Researcher: The target is an FCD domain-containing protein from Streptomyces: AGSAGIAVLEELCAQGESAVAADDVDAAVALNARLHATVMELAGNAVLAELAGQVDRRVRWYYTPIARQRGRQSWIEHRELIAAIADRDEQRATELMRQHTEHTRTSYHARRRS

The starting design is a 71-residue minibinder: PRPKTKRERLEDQLFDDLFDFLRDDFAEDAEALIRYYSAKGPPPPALERRAIRKLKELLALIEEVRRTPPN

Structure prediction before any mutation:
Amino acid sequence: AGSAGIAVLEELCAQGESAVAADDVDAAVALNARLHATVMELAGNAVLAELAGQVDRRVRWYYTPIARQRGRQSWIEHRELIAAIADRDEQRATELMRQHTEHTRTSYHARRRS
Amino acid sequence: PRPKTKRERLEDQLFDDLFDFLRDDFAEDAEALIRYYSAKGPPPPALERRAIRKLKELLALIEEVRRTPPN
């Protein structure tokens, strides 16, 4: 899962960036879920990846407006995370994932205030 | 702004729980991948079981939201 695994994650990021550039938000949301599942699979958690996929499919409708709002910034954050994983920088990967998650949480609640 | 409905409160709970999972449990999967590349072995089974339990709780909450009328 070494360099081959990182290459899969990088390809998913490229596809996500292309989806955003084409304003294909549904594709971007699906690719985000694929990225998360792939990290879990590469870490050896195939059952976890399958269950996360079930959650994603059921909440996807709610994510589309958030993904549109976040746009390219979300995928920049994904690239940073993958770079930290490739560099084997545990602390940075954890911090980047936490920051990414909190940015998304903020966007969700900002939409719900209206 | 108007008061939130029960369904809206459950949706917020669902998403806050999902974000907690991503912040806490998914971050641990990224760390586990780094550990694997460093030849330190697979993550402990207890972490996997905790994450599986949380995802099953999310699926149950999703079903509760779906059963709750929008008003």
């Amino acid at each position: 899962a070494g360099s081959a695994g990182i290459a899969v994650l990088e390809e998913l990021c490229a596809q996500g960036e292309s989806a955003v550039a084409a304003d294909d938000v549904d594709a971007a949301v699906a690719l985000n879920a694929r990225l998360h599942a792939t990290v879990m699979e590469l870490a050896g958690n195939a059952v976890l990846a399958e269950l996360a996929g079930q959650v994603d499919r059921r909440v996807r409708w709610y994510y589309t407006p958030i993904a549109r709002q976040r746009g390219r910034q979300s995928w920049i954050e994904h690239r940073e995370l993958i770079a930290a994983i490739a560099d084997r920088d545990e602390q940075r990967a954890t911090e980047l994932m936490r920051q990414h998650t909190e940015h998304t949480r903020t966007s969700y609640h900002a939409r719900r205030r209206s | 702004p108007r008061p939130k409905t029960k369904r809206e409160r459950l949706e917020d709970q669902l998403f806050d729980d999902l974000f907690d999972f991503l912040r806490d449990d998914f971050a641990e999967d990224a760390e586990a991948l780094i550990r694997y590349y460093s030849a330190k072995g697979p993550p402990p089974p207890a972490l996997e079981r905790r994450a599986i339990r949380k995802l099953k709780e999310l699926l149950a909450l999703i079903e509760e939201v779906r059963r709750t009328p929008p008003n």

How does it sit on the target?

Modeller: Every structure and binding outcome here is a computational prediction, not a measurement. The binder uses two helices. Early in the first, its Glu11, Asp12, Asp16 and Asp20 form salt bridges with the target's Arg112 or Arg105, while its Phe15 and Phe19 lie against target Tyr108. Further along, binder Phe26, Leu33 and Ile34 cover a largely nonpolar surface including target Met40, Ile85 and Met97. The second helix rests along the target's Val47 to Val59.

Researcher: What does Phe19Tyr/Arg23Tyr do in the first helix?

Modeller: Predicted binding is far weaker. Originally, Phe19 touches target Thr101, Thr104, Arg105 and Tyr108, and Arg23 pairs with target Glu102. This candidate cannot be placed reliably, so its new contacts are unknown. An added hydroxyl or the missing positive charge could be responsible.

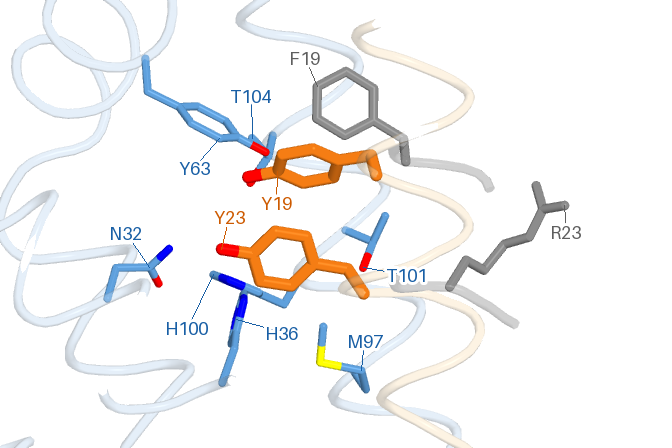
Phe19Tyr/Arg23Tyr is laid onto the starting pose, with old side chains gray, new ones orange, and target residues including Tyr63, Thr101 and Thr104 blue. Only one of the repeated predictions is pictured each time, with dashes for its possible hydrogen bonds; the discussion ignores those that don't recur across predictions.

Researcher: And Phe26His, midway along that helix?

Modeller: Predicted binding is essentially unchanged. Histidine keeps phenylalanine's contacts with target His36, Val39, Met40 and Met97 and adds a hydrogen bond to His36. That bond may offset the cost of a more polar ring among greasy neighbours.

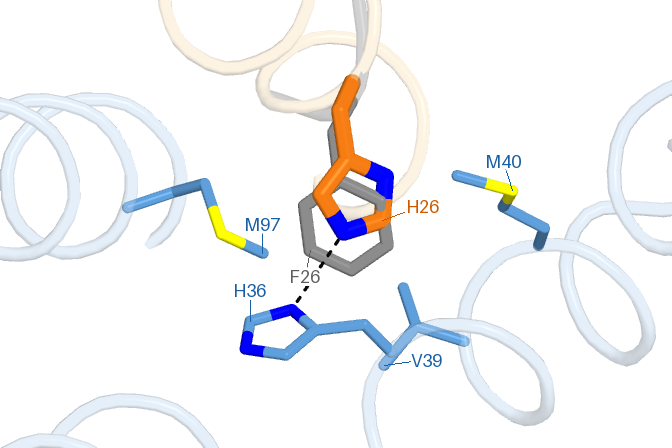
Phe26His is shown with target His36, Val39, Met40 and Met97.

Researcher: What about Asp16Asn?

Modeller: It comes out level in the prediction. The salt bridge to target Arg105 becomes a hydrogen bond, and the bond to target His109 stays. A neutral polar group apparently suffices, perhaps because binder Asp20 still pairs with that arginine.

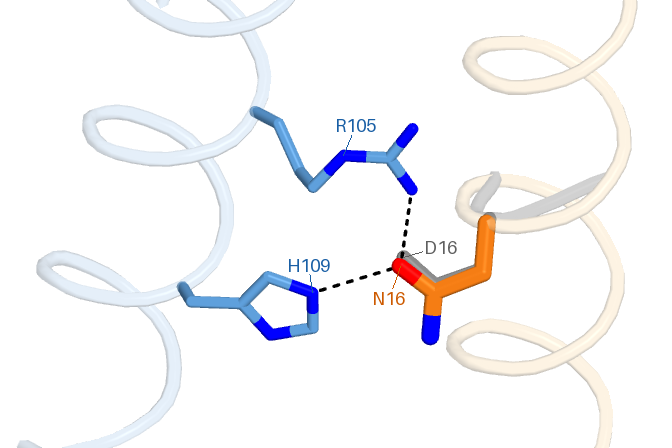
Asp16Asn appears beside target Arg105 and His109.

Researcher: How does Asp12Glu fare?

Modeller: It is expected to hurt. Aspartate nestles against target Tyr108, hydrogen-bonds to it and pairs with target Arg112. Glutamate keeps only the salt bridge, and binder Glu8 and Glu11 lose backbone hydrogen bonds to the target. Since the charge is the same, the extra length probably spoils the fit.

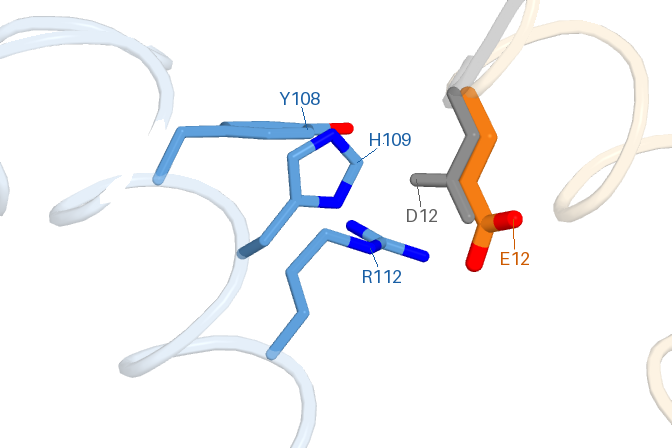
Asp12Glu is drawn with target Tyr108, His109 and Arg112.

Researcher: What happens with Phe19Tyr/Ala32Val, both in the first helix?

Modeller: That candidate comes out far behind in the prediction. Tyr19 keeps phenylalanine's other contacts but loses target Tyr108, while Val32 settles against target Ala43, which alanine only grazes. These modest changes hardly explain so large a drop. Tyr19 is suspect, having now appeared in two much poorer candidates, but neither isolates it.

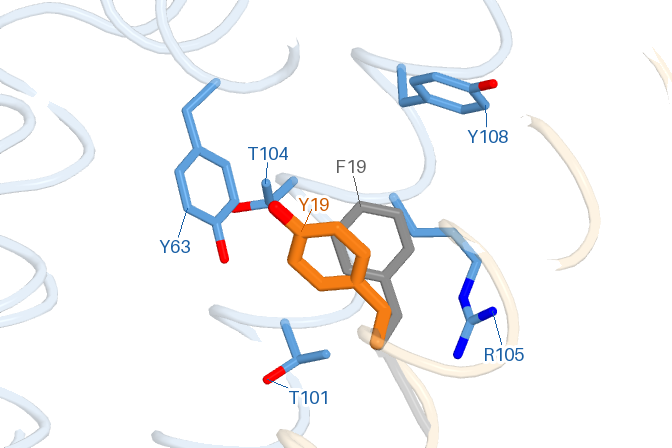
Phe19Tyr is shown among target Tyr63, Thr101, Thr104, Arg105 and Tyr108.

Researcher: And Phe19Thr alone?

Modeller: Predicted binding is reduced. Threonine touches and hydrogen-bonds to target Arg105 but gives up the ring's contacts with Thr101, Thr104 and Tyr108. A short, branched side chain seems unable to span this site.

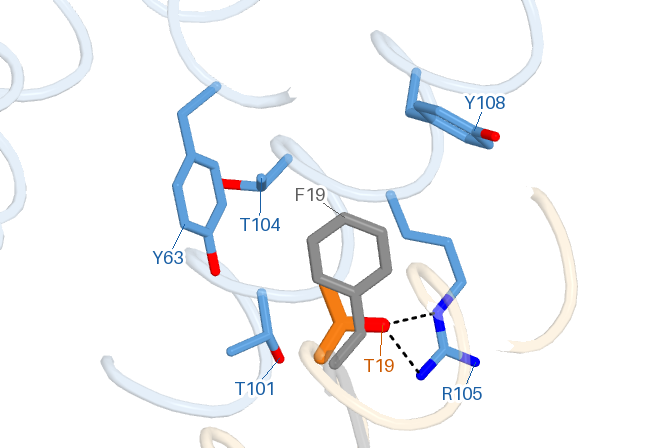
Phe19Thr appears with target Thr101, Thr104, Arg105 and Tyr108.

Researcher: What about Phe15Val, one turn earlier?

Modeller: This is expected to be a weaker binder. Phenylalanine reaches target Val59, Tyr62, Tyr63 and Tyr108, whereas valine meets only Tyr62 and Tyr108. Binder Glu11 and Asp12 also lose their backbone hydrogen bonds with Tyr108. Valine is nonpolar, but probably too small for the space.

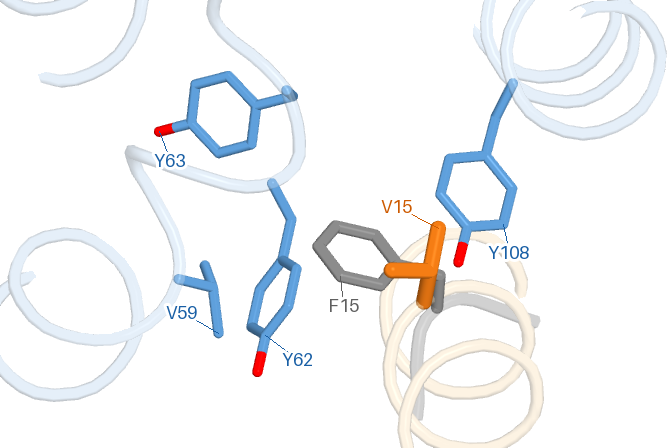
Phe15Val is drawn among target Val59, Tyr62, Tyr63 and Tyr108.

Researcher: How does Ala30Ile, later in that helix, compare with the start?

Modeller: Predicted binding is stronger. Alanine only brushes target Val39 and Ile85, while isoleucine presses against Leu81, Ile85 and Met97. Filling this hydrophobic hollow appears to outweigh the lost contact between binder Ala27 and target Met97. This candidate becomes the running best, and Ile30 carries forward.

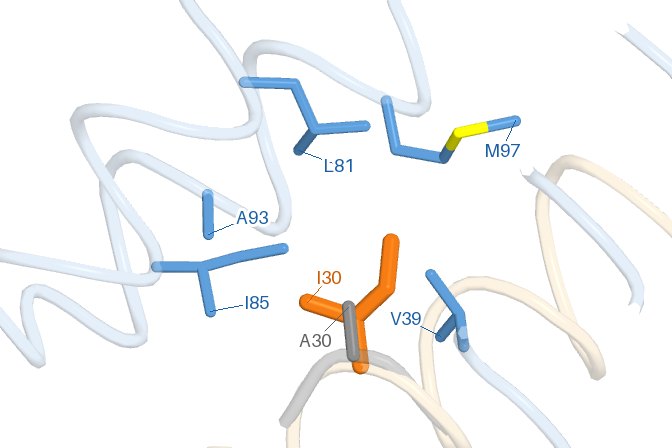
Ala30Ile is shown with target Val39, Leu81, Ile85 and Met97.

Researcher: What does Glu31His do next door?

Modeller: It leaves predicted binding about where it is. Both side chains touch target Glu90 and hydrogen-bond to target Thr94. Histidine removes a negative charge close to Glu90, but that relief alone seems to bring little.

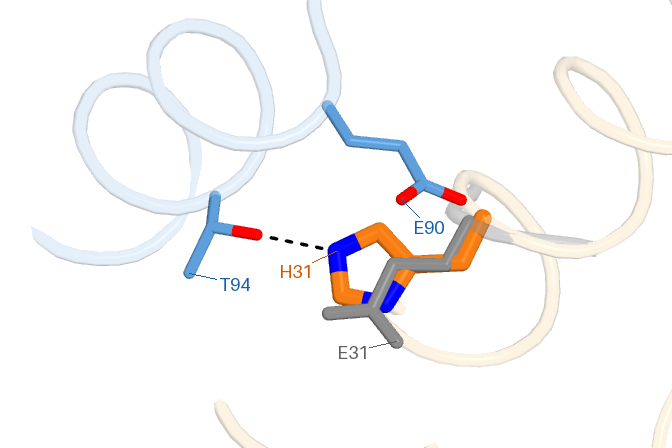
Glu31His appears beside target Glu90 and Thr94.

Researcher: And Asp12Leu/Leu58Tyr, with a substitution in each helix?

Modeller: The pair comes out behind in the prediction. Leu12 leans on target Arg112 without aspartate's salt bridge or its bonds to target Tyr108, and binder Glu11 loses its own bridge to Arg112. Position 58 scarcely reaches target Val55 either way. The disrupted polar network is the likelier cause, though the substitutions are not separated.

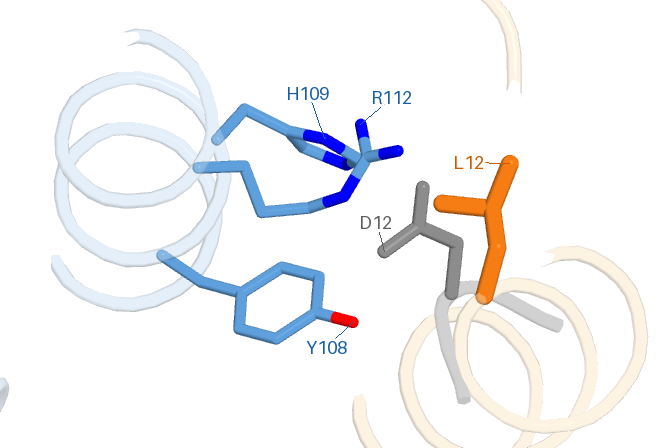
Asp12Leu is drawn with target Tyr108, His109 and Arg112.

Researcher: What about Arg7Ile/Ala27Glu, in the first helix?

Modeller: Together they are expected to hurt. Arg7 skims target Tyr62, and Ile7 makes no lasting contact. Ala27 is only marginally engaged, whereas Glu27 hydrogen-bonds to target Thr94 and pairs with Arg98. However, binder Arg23 loses its bridge to target Glu102, and both it and binder Phe19 lose target Thr101. The new contacts may come at the expense of better ones, but neither substitution can be blamed alone.

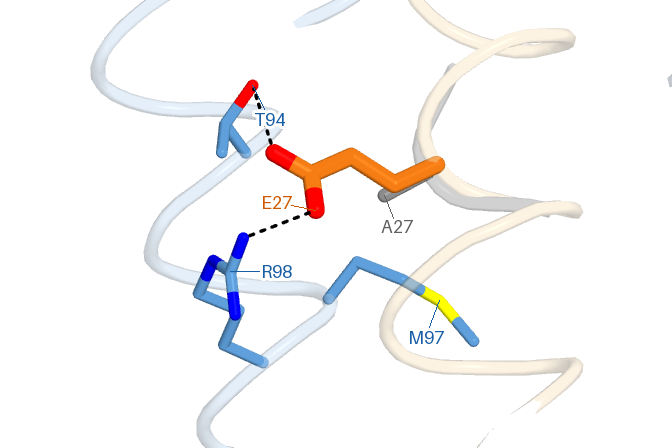
Ala27Glu is shown beside target Thr94, Met97 and Arg98.

Researcher: How does Phe15Met/Tyr37Met fare?

Modeller: Predicted binding is improved. Met15 touches target Val59, Tyr62 and Tyr108, just as Phe15 does in the running best. Near the first helix's far end, Met37 gives up tyrosine's hydrogen bonds to the backbone of target Gly2 and Ile6, keeps touching Ile6 and Arg88, and adds Ile85. Binder Leu14 and Leu18 gain contacts with target Val59 and Tyr63, respectively.

Flexible nonpolar chains may let the helix seat better, though the credit cannot be divided. The backbone bonds with target Tyr108 vanish here too, so their loss alone is unlikely to explain Phe15Val. Both methionines join Ile30 in the running best.

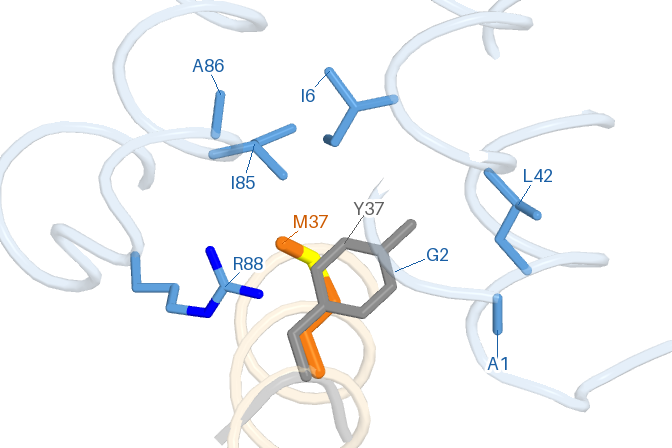
Tyr37Met appears among target Gly2, Ile6, Ile85 and Arg88.

Researcher: What does Ile52Ser do in the second helix?

Modeller: Predicted binding is about the same. Isoleucine rests on target Val47 and Leu51, while serine hardly reaches Leu48 and Leu51. That packing seems dispensable, perhaps because binder Leu55 and Lys56 still cover target Leu51.

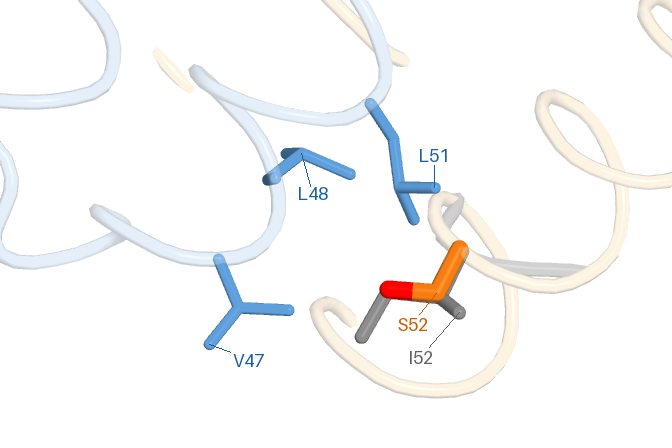
Ile52Ser is drawn with target Val47, Leu48 and Leu51.

Researcher: And Glu48Gln, in the same helix?

Modeller: It ties with the running best in the prediction. Glutamine keeps glutamate's contact with target Asn45 and adds a hydrogen bond to it. Such a bond may gain little if it merely replaces one to water.

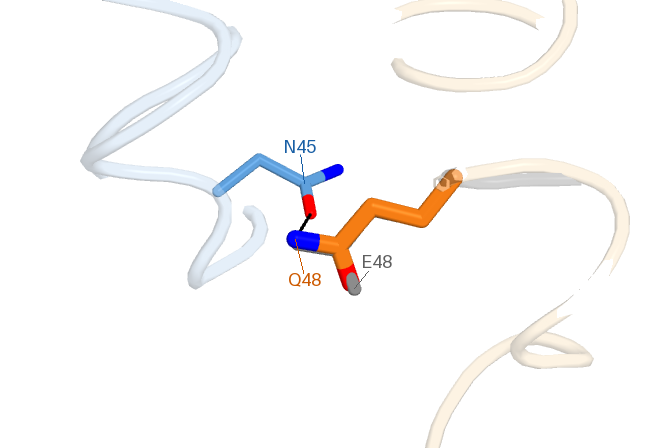
Glu48Gln is shown beside target Asn45.

Researcher: What about Lys4Tyr, in the binder's opening loop?

Modeller: It is expected neither to help nor to hurt. Lysine has no stable partner, whereas tyrosine lies against target Arg112, as binder Glu8 now does. Aromatic rings can stack on arginine, but holding a loop in place may cancel the benefit.

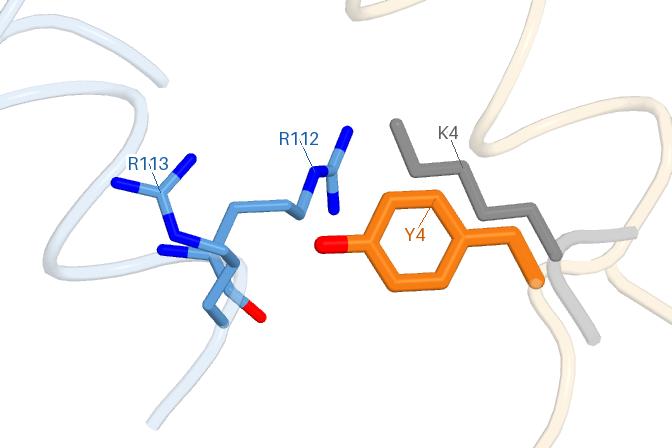
Lys4Tyr appears with target Arg112 and Arg113.

Researcher: How does Phe19Gln compare?

Modeller: Predicted binding is roughly unchanged. Glutamine keeps target Thr104 and Arg105, loses Thr101 and Tyr108, and gains a hydrogen bond to Tyr63. Nearby, binder Met15 shifts from target Val59 to Tyr63, and binder Arg23 loses its salt bridge. A ring therefore seems optional in this background. Glutamine's reach and new bond may compensate where threonine's do not, although the surrounding designs differ. The running best keeps Phe19.

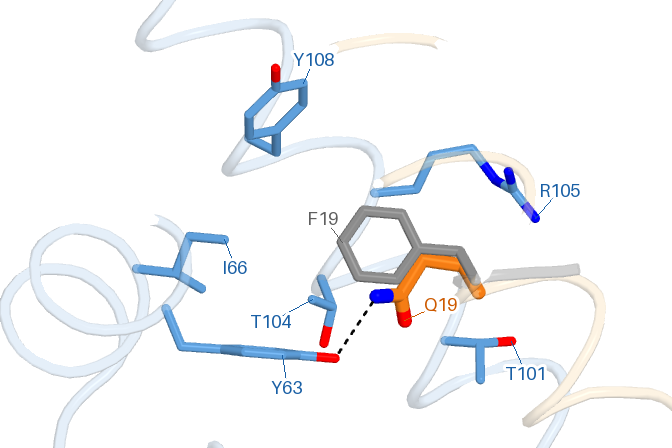
Phe19Gln is drawn among target Tyr63, Thr104, Arg105 and Tyr108.

Researcher: And Glu31Arg?

Modeller: It comes out ahead in the prediction. Glutamate touches target Glu90 and hydrogen-bonds to target Thr94. Arginine forms a salt bridge with Glu90 and still touches Thr94, without the hydrogen bond. Since histidine here makes no clear difference, the gain probably comes from supplying a full opposite charge. Arg31 enters the running best.

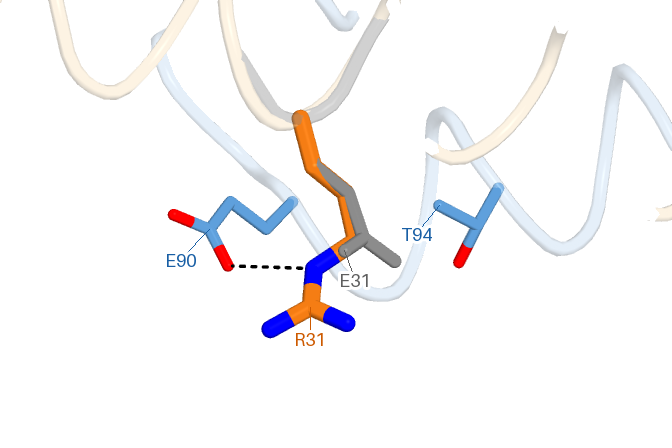
Glu31Arg is shown beside target Glu90 and Thr94.

Researcher: Which design is best overall?

Modeller: The one carrying Phe15Met/Ala30Ile/Glu31Arg/Tyr37Met. Its predicted binding is far stronger than the start's, and its interface is modelled with confidence. Its sequence is: PRPKTKRERLEDQLMDDLFDFLRDDFAEDIRALIRYMSAKGPPPPALERRAIRKLKELLALIEEVRRTPPN

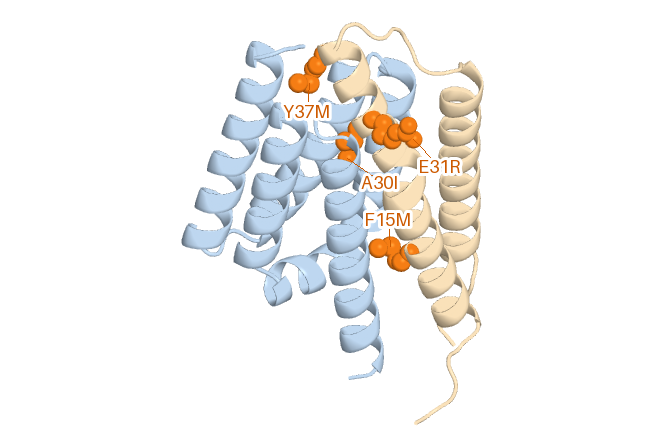
The whole final complex shows the target in pale blue, the binder in pale orange, and the side chains of Phe15Met/Ala30Ile/Glu31Arg/Tyr37Met as orange spheres.

Researcher: So what does this target want from a binder?

Modeller: The predictions favor a long helix that combines hydrophobic filling with well-placed charges. On the binder, that means isoleucine at 30 against target Leu81, Ile85 and Met97, arginine at 31 opposite target Glu90, and a short aspartate at 12 engaging target Tyr108 and Arg112. Methionines at binder positions 15 and 37 are favored as a pair. Position 19 appears to need reach, from phenylalanine or glutamine, while 26 accepts phenylalanine or histidine, and 16 aspartate or asparagine. The second helix supplies nonpolar cover through Leu55, Leu59 and Ile62, though these are never varied, and tolerates the changes at 48 and 52.

The predictions disfavor short, branched side chains at binder positions 15 and 19 and a longer acid at 12. Tyrosine at 19 and leucine at 12 also look risky, although each appears only alongside another substitution. An extra hydrogen bond or salt bridge does not guarantee stronger predicted binding, especially when neighbouring contacts are lost.